Mutations in a minibinder modelled against a plasmid stabilization system protein

A phenylalanine set among aliphatic side chains on a helical surface is the most distinctive residue of this site, which also includes tyrosines and glutamates. The target was a plasmid stabilization system protein from Hyphomicrobiales, and the binder was a 67-residue helical design. All structures and binding effects were computed rather than measured, and may be mistaken.

Target sequence: MQQLPVYYLREALSDIENIFAYVLKQSQSAVVAIRFVERIYNRCEKIGNAPSGGVKRDDLAQGIRLVPFEKTAVILYRIENQTVQITNIFAGGRDYAAILRHKENDDPV

Starting binder sequence: MAARRILSPEEIRRLEERIESAENEEELDRLMIEIVQTVDPSQISILLQAFFRRKQFLKKRERRRRQ

Predicted complex (target, then binder):
Amino acid sequence: MQQLPVYYLREALSDIENIFAYVLKQSQSAVVAIRFVERIYNRCEKIGNAPSGGVKRDDLAQGIRLVPFEKTAVILYRIENQTVQITNIFAGGRDYAAILRHKENDDPV
Amino acid sequence: MAARRILSPEEIRRLEERIESAENEEELDRLMIEIVQTVDPSQISILLQAFFRRKQFLKKRERRRRQ
């Protein structure tokens, strides 16, 4: 299995920031929030070691794959140009299917 | 309750340079804790990216030194 480099799309970086802010608020601990985001990045890097291992979710968006993370979170990615591109990270039981359908209907002008 | 503040672009650049210059994970973690306690959350995202890049670099360097 070929290892692929891992890249983060703008939305995935924004998701990480939002998760950081949420964990920081809930835990009242910079250490807890920093460690959680570090674990997110580590899991994303591991996708590059076995890129075909995620569950295909073309129903959410064409070419999208999903891996679970820490019970209630999911990492979405695509394999494109022999790279892993992290597209979104959803945590806390969010309805990511509804979120993704809304983005699909909002075409940029 | 301590107020977090909005930093100037020069202050942000200086923090990015400090992050990129950290020599080990402990130093990097201490710096990021300070940043989280003093900087407005709206400006954290750029610093988180620098933090993660430096952390990955330090982890890779540490693995090489142990091998």
């Amino acid at each position: 299995m070929q290892q692929l480099p891992v890249y983060y799309l703008r939305e995935a970086l924004s998701d990480i920031e939002n998760i950081f802010a949420y964990v920081l608020k809930q835990s009242q601990s910079a250490v807890v929030a920093i460690r959680f985001v570090e674990r997110i990045y580590n899991r994303c890097e591991k996708i590059g070691n076995a890129p075909s291992g995620g569950v295909k979710r073309d129903d959410l968006a064409q070419g999208i794959r999903l891996v679970p993370f820490e019970k209630t979170a999911v990492i979405l990615y695509r394999i494109e140009n022999q790279t892993v591109q992290i597209t979104n990270i959803f945590a806390g039981g969010r309805d990511y299917a509804a979120i993704l359908r809304h983005k699909e209907n909002d075409d940029p002008v | 309750m301590a107020a977090r503040r909005i930093l100037s672009p020069e202050e942000i650049r200086r923090l990015e340079e400090r992050i990129e210059s950290a020599e080990n994970e402990e130093e990097l973690d201490r710096l990021m804790i300070e940043i989280v306690q003093t900087v407005d959350p709206s400006q954290i995202s750029i610093l988180l990216q620098a933090f993660f890049r430096r952390k990955q670099f330090l982890k890779k360097r540490e693995r090489r030194r142990r091998q």

In the starting model, the binder's second and third helices covered target Phe20 and Ile34, and the third reached target Glu17, Glu38 and Tyr41. Each variant was made from, and compared with, the best design up to that point, called the baseline. All mutations were in the binder.

Lys55Tyr left predicted binding about the same, and was not kept. The lysine had formed a salt bridge with target Glu38 while lying near the like-charged target Arg35. The tyrosine lay against Glu38 and hydrogen-bonded to target Asn42. The new bond and the relief of repulsion may have offset the lost charge pairing.

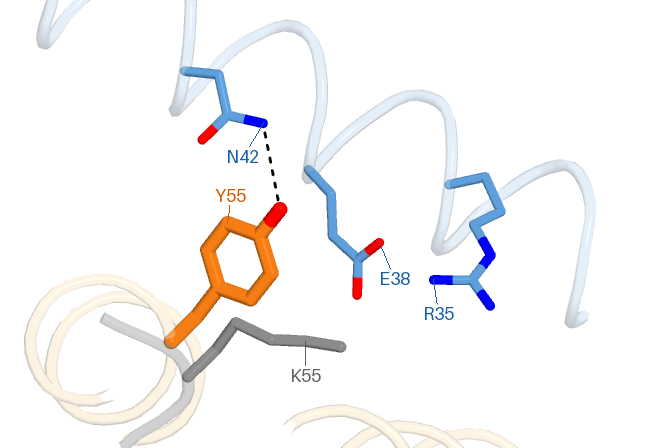
Lys55Tyr beside target Arg35, Glu38 and Asn42, with the old side chain gray, the new one orange and target residues blue. Here and below, any dashes link polar atoms that lie close in one sampled model; the text counts only contacts that most of the models share.

Met32Ile and Val36Ile together weakened the modelled interaction. Position 32 still met target Ile34, while position 36 kept target Phe20 but exchanged target Leu24 and Ala30 for Ile34. The isoleucines may have fitted this hydrophobic patch less well, though neither was tested alone.

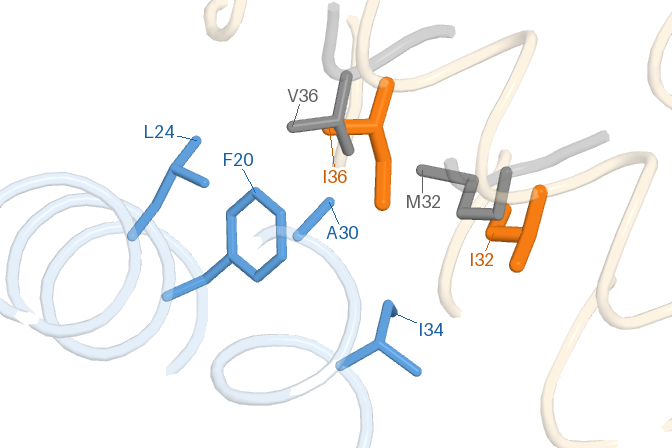
Met32Ile and Val36Ile with target Phe20, Leu24, Ala30 and Ile34.

Gln49Tyr with Phe52Tyr was predicted to strengthen binding, and became the baseline. Gln49 had rested on target Leu13, whereas Tyr49 lay against the rings of target Tyr8 and Tyr41. Tyr52 kept the phenylalanine's contacts with target Tyr41 and Glu45 and added a hydrogen bond to target Asn42. Either the aromatic packing or the new bond could have supplied the gain.

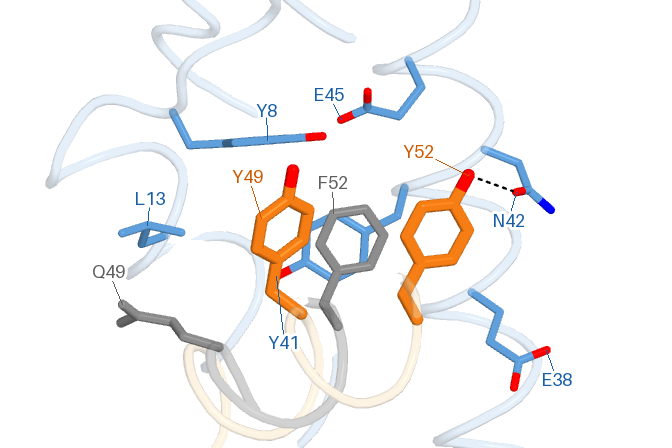
Gln49Tyr and Phe52Tyr with target Tyr8, Leu13, Glu38, Tyr41, Asn42 and Glu45.

Ser45Glu combined with Tyr52Phe ranked lower. Ser45, in the third helix, had hydrogen-bonded to target Glu17, and its replacement put a negative charge beside that carboxylate. Phe52 lost the bond to target Asn42, although binder Gln56 picked one up. Both repulsion and the missing hydroxyl were plausible costs.

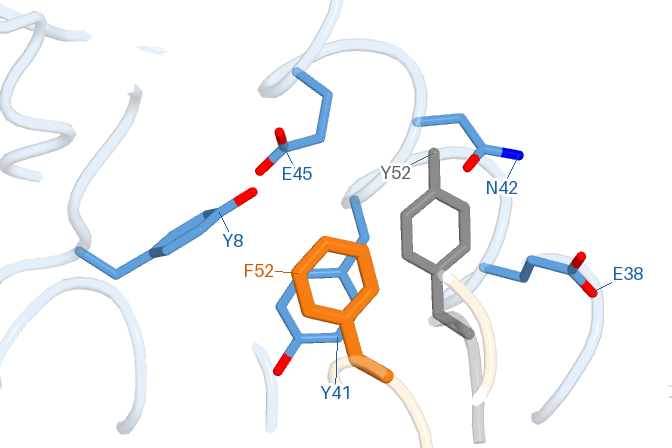
Tyr52Phe with target Tyr8, Glu38, Tyr41, Asn42 and Glu45.

Ile33Tyr made the design less likely to bind, by the model. The isoleucine, in the second helix, had nestled against target Val31, but the tyrosine only grazed target Ala30 and Ile34. The larger ring apparently gave up a close aliphatic contact without finding a replacement.

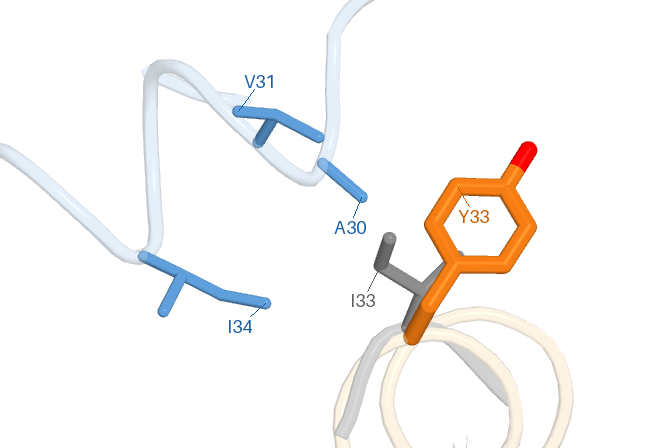
Ile33Tyr with target Ala30, Val31 and Ile34.

Phe51Tyr made no appreciable difference to the ranking, and the baseline stood. Both rings leaned on target Ile34 from the third helix. The added hydroxyl found no hydrogen-bonding partner on the target, which may be why it brought no benefit.

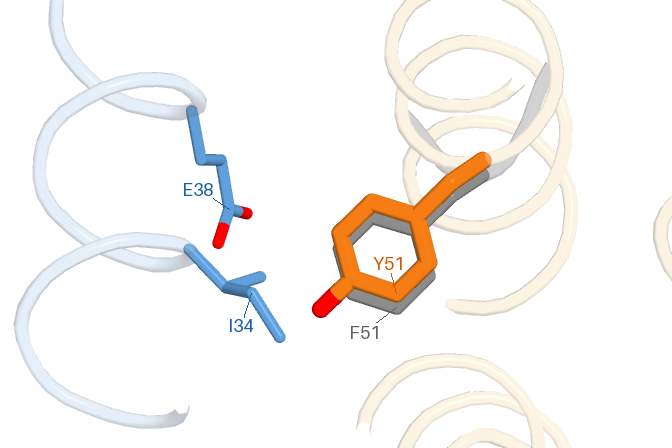
Phe51Tyr with target Ile34 and Glu38.

Ser45Gly was computed to be favorable and was carried forward. The serine had hydrogen-bonded to target Glu17, with a backbone bond to target Tyr41 as well, while the glycine made only glancing contact with Glu17. These losses did not explain the gain. Possibly the absence of a side chain let the helix settle more comfortably against the target.

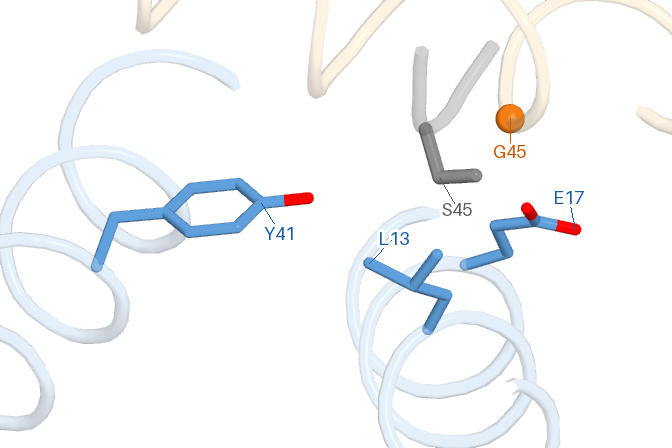
Ser45Gly with target Leu13, Glu17 and Tyr41.

With Pro41Gln and Lys55Arg, the modelled interaction got much weaker. Pro41, in the loop before the third helix, had made no lasting target contact, and the glutamine only brushed target Ala21 and Leu24. Arg55 kept the salt bridge to target Glu38 but now pressed against target Arg35, bringing like charges together. Binder Val36 also lost target Ile34, and binder Tyr49 lost target Tyr8.

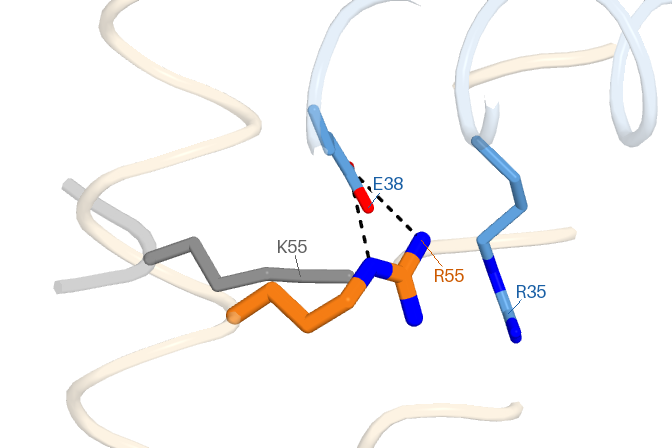
Lys55Arg with target Arg35 and Glu38.

Pro41Gln alone was predicted to weaken binding, though by less than the pair. The glutamine skimmed target Glu17 and Ala21 without engaging either. Since the proline had no contact to lose, its rigid ring may have mattered for holding the loop in shape.

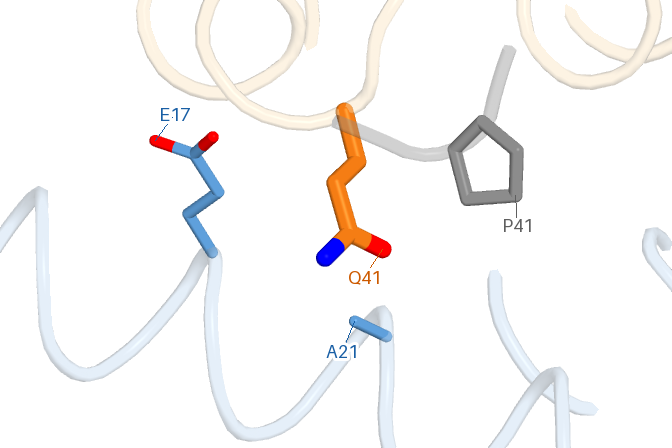
Pro41Gln with target Glu17 and Ala21.

Ile44Leu ranked below the baseline. Both isomers sat on target Phe20, and binder Gly45 gained a backbone hydrogen bond to target Glu17. Nothing in these contacts accounted for the decline.

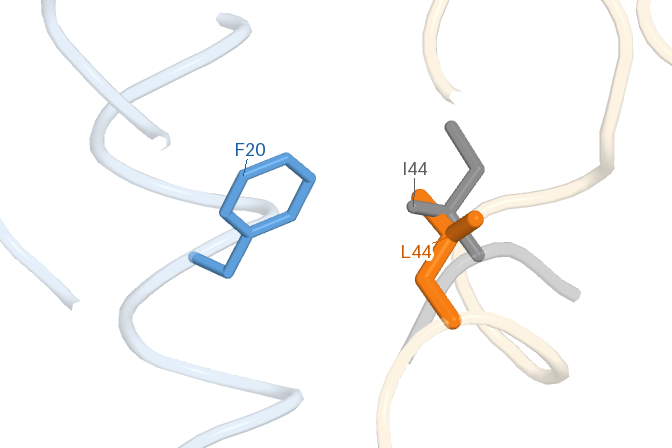
Ile44Leu with target Phe20.

Pairing Ile44Leu with Lys55Arg was computed to be strongly unfavorable. Leu44 remained on target Phe20, and Arg55, like the lysine, paired with target Glu38 near target Arg35. The contacts were essentially unchanged, but the loss exceeded that from Ile44Leu alone, implicating the arginine.

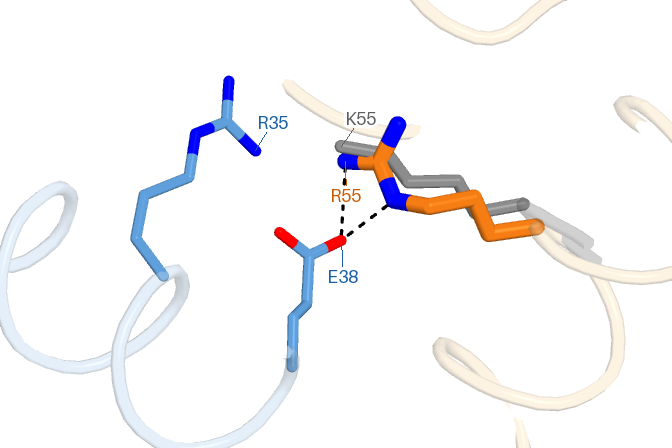
Lys55Arg, made here alongside Ile44Leu, with target Arg35 and Glu38.

Lys55Arg by itself ranked far lower, isolating the arginine's cost. Its salt bridge to target Glu38 persisted, as did its nearness to target Arg35. Binder Leu48 gained target Ile34, but binder Phe51 lost it, and binder Ile33 lost target Val31. The bulkier guanidinium group may have unsettled the fit, although these packing losses did not recur in the other arginine variants.

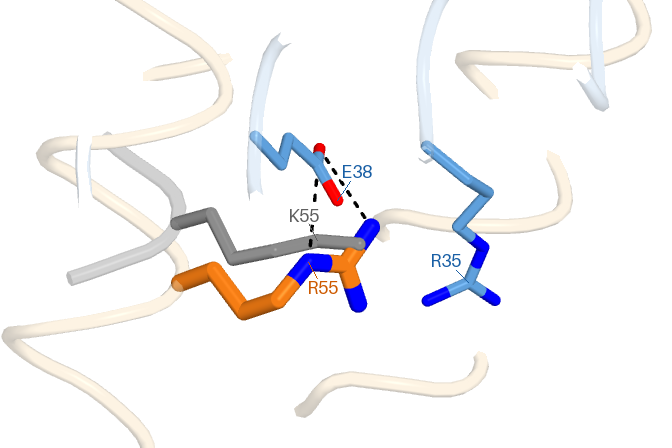
The single mutation Lys55Arg with target Arg35 and Glu38.

Tyr49Leu with Lys55Arg weakened predicted binding, but less severely than the arginine alone. Leu49 kept the tyrosine's contacts with target Tyr8 and Tyr41 and dropped target Leu13. Arg55 still paired with target Glu38, now clear of target Arg35, and binder Gly45 made backbone hydrogen bonds to target Glu17 and Tyr41. The leucine thus appeared to soften the penalty, perhaps by reseating the helix.

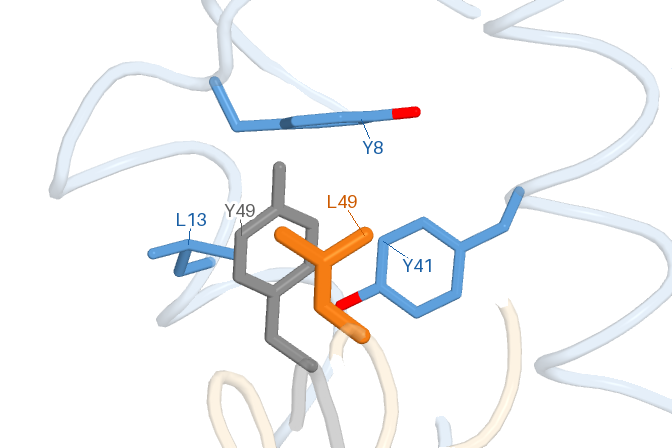
Tyr49Leu with target Tyr8, Leu13 and Tyr41.

Ile44Leu together with Tyr49Leu strengthened the modelled interaction, and both entered the baseline. Leu44 stayed on target Phe20, and Leu49 lay against target Tyr8 and Tyr41, releasing target Leu13. Binder Gly45 gained backbone bonds to target Glu17 and Tyr41, and binder Leu48 reached target Ile34, while binder Val36 left target Leu24 and Ala30. Because Ile44Leu had been unfavorable alone, the gain presumably came from Leu49 or from the way the two seated the third helix.

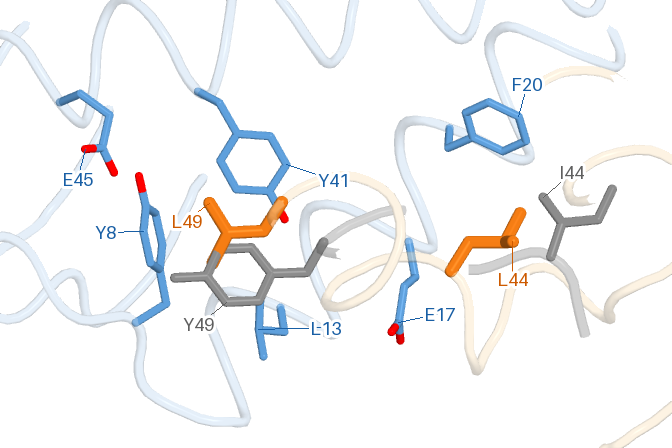
Ile44Leu and Tyr49Leu with target Tyr8, Leu13, Glu17, Phe20, Tyr41 and Glu45.

After Asp29Glu and Leu44Val, the design was less likely to bind, by the model. Asp29, in the second helix, had lacked a stable contact; the longer glutamate formed a salt bridge with target Arg35 but also approached target Glu38. Val44 still touched target Phe20. Binder Gly45 lost its bond to target Glu17, and binder Arg53 lost both a hydrogen bond to the backbone of target Val6 and a salt bridge to target Glu45. Repulsion or a shifted third helix could have outweighed the new charge pair.

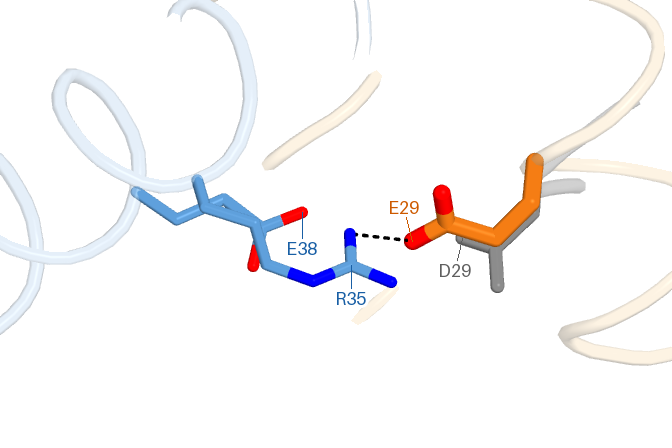
Asp29Glu with target Arg35 and Glu38.

Ile46Arg with Tyr52Phe was computed to be unfavorable. Position 46 stayed at the margin of the interface, barely reaching target Leu13 with either side chain. Phe52 kept target Glu38 and Tyr41 and gained target Val37, but lost target Glu45 and the hydrogen bond to target Asn42. Binder Leu48 also slipped off target Ile34 and Val37. Both variants that removed this hydroxyl ranked lower, suggesting that it mattered, although each carried a second mutation.

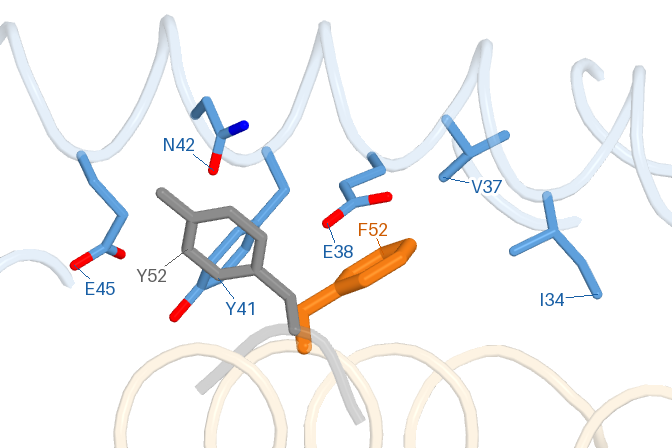
Tyr52Phe with target Ile34, Val37, Glu38, Tyr41, Asn42 and Glu45.

The best design overall carried Ile44Leu, Ser45Gly, Gln49Leu and Phe52Tyr. It ranked far higher than the start, and its interface was predicted with confidence.

Final binder sequence: MAARRILSPEEIRRLEERIESAENEEELDRLMIEIVQTVDPSQLGILLLAFYRRKQFLKKRERRRRQ

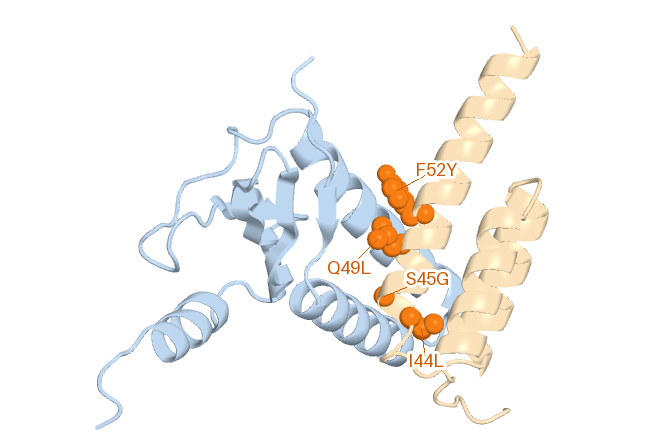
The final complex, with the target pale blue, the binder pale orange and side chains that differ from the start as orange spheres.

The predictions favored a hydrophobic center, with binder Met32, Val36, Leu44, Leu48 and Phe51 covering target Phe20, Ile34 and Val37. They favored glycine at binder position 45, where the backbone could bond to target Glu17 and Tyr41, and leucine at 49 against target Tyr8 and Tyr41. Leucine at 44 was part of a gain only alongside Leu49. At the polar edge, the preferred design offered Tyr52 to target Asn42, Arg53 to target Glu45 and the Val6 backbone, and Lys55 to target Glu38. Tyrosine was tolerated at binder positions 51 and 55.

The clearest thing to avoid, by the model, was arginine at binder position 55, despite its intact salt bridge. Tyrosine at 33 and glutamine in place of Pro41 were also disfavored. Evidence from paired mutations argued, less firmly, against acidic side chains near target Glu17 or Glu38, isoleucines at binder positions 32 and 36, and loss of the Tyr52 hydroxyl.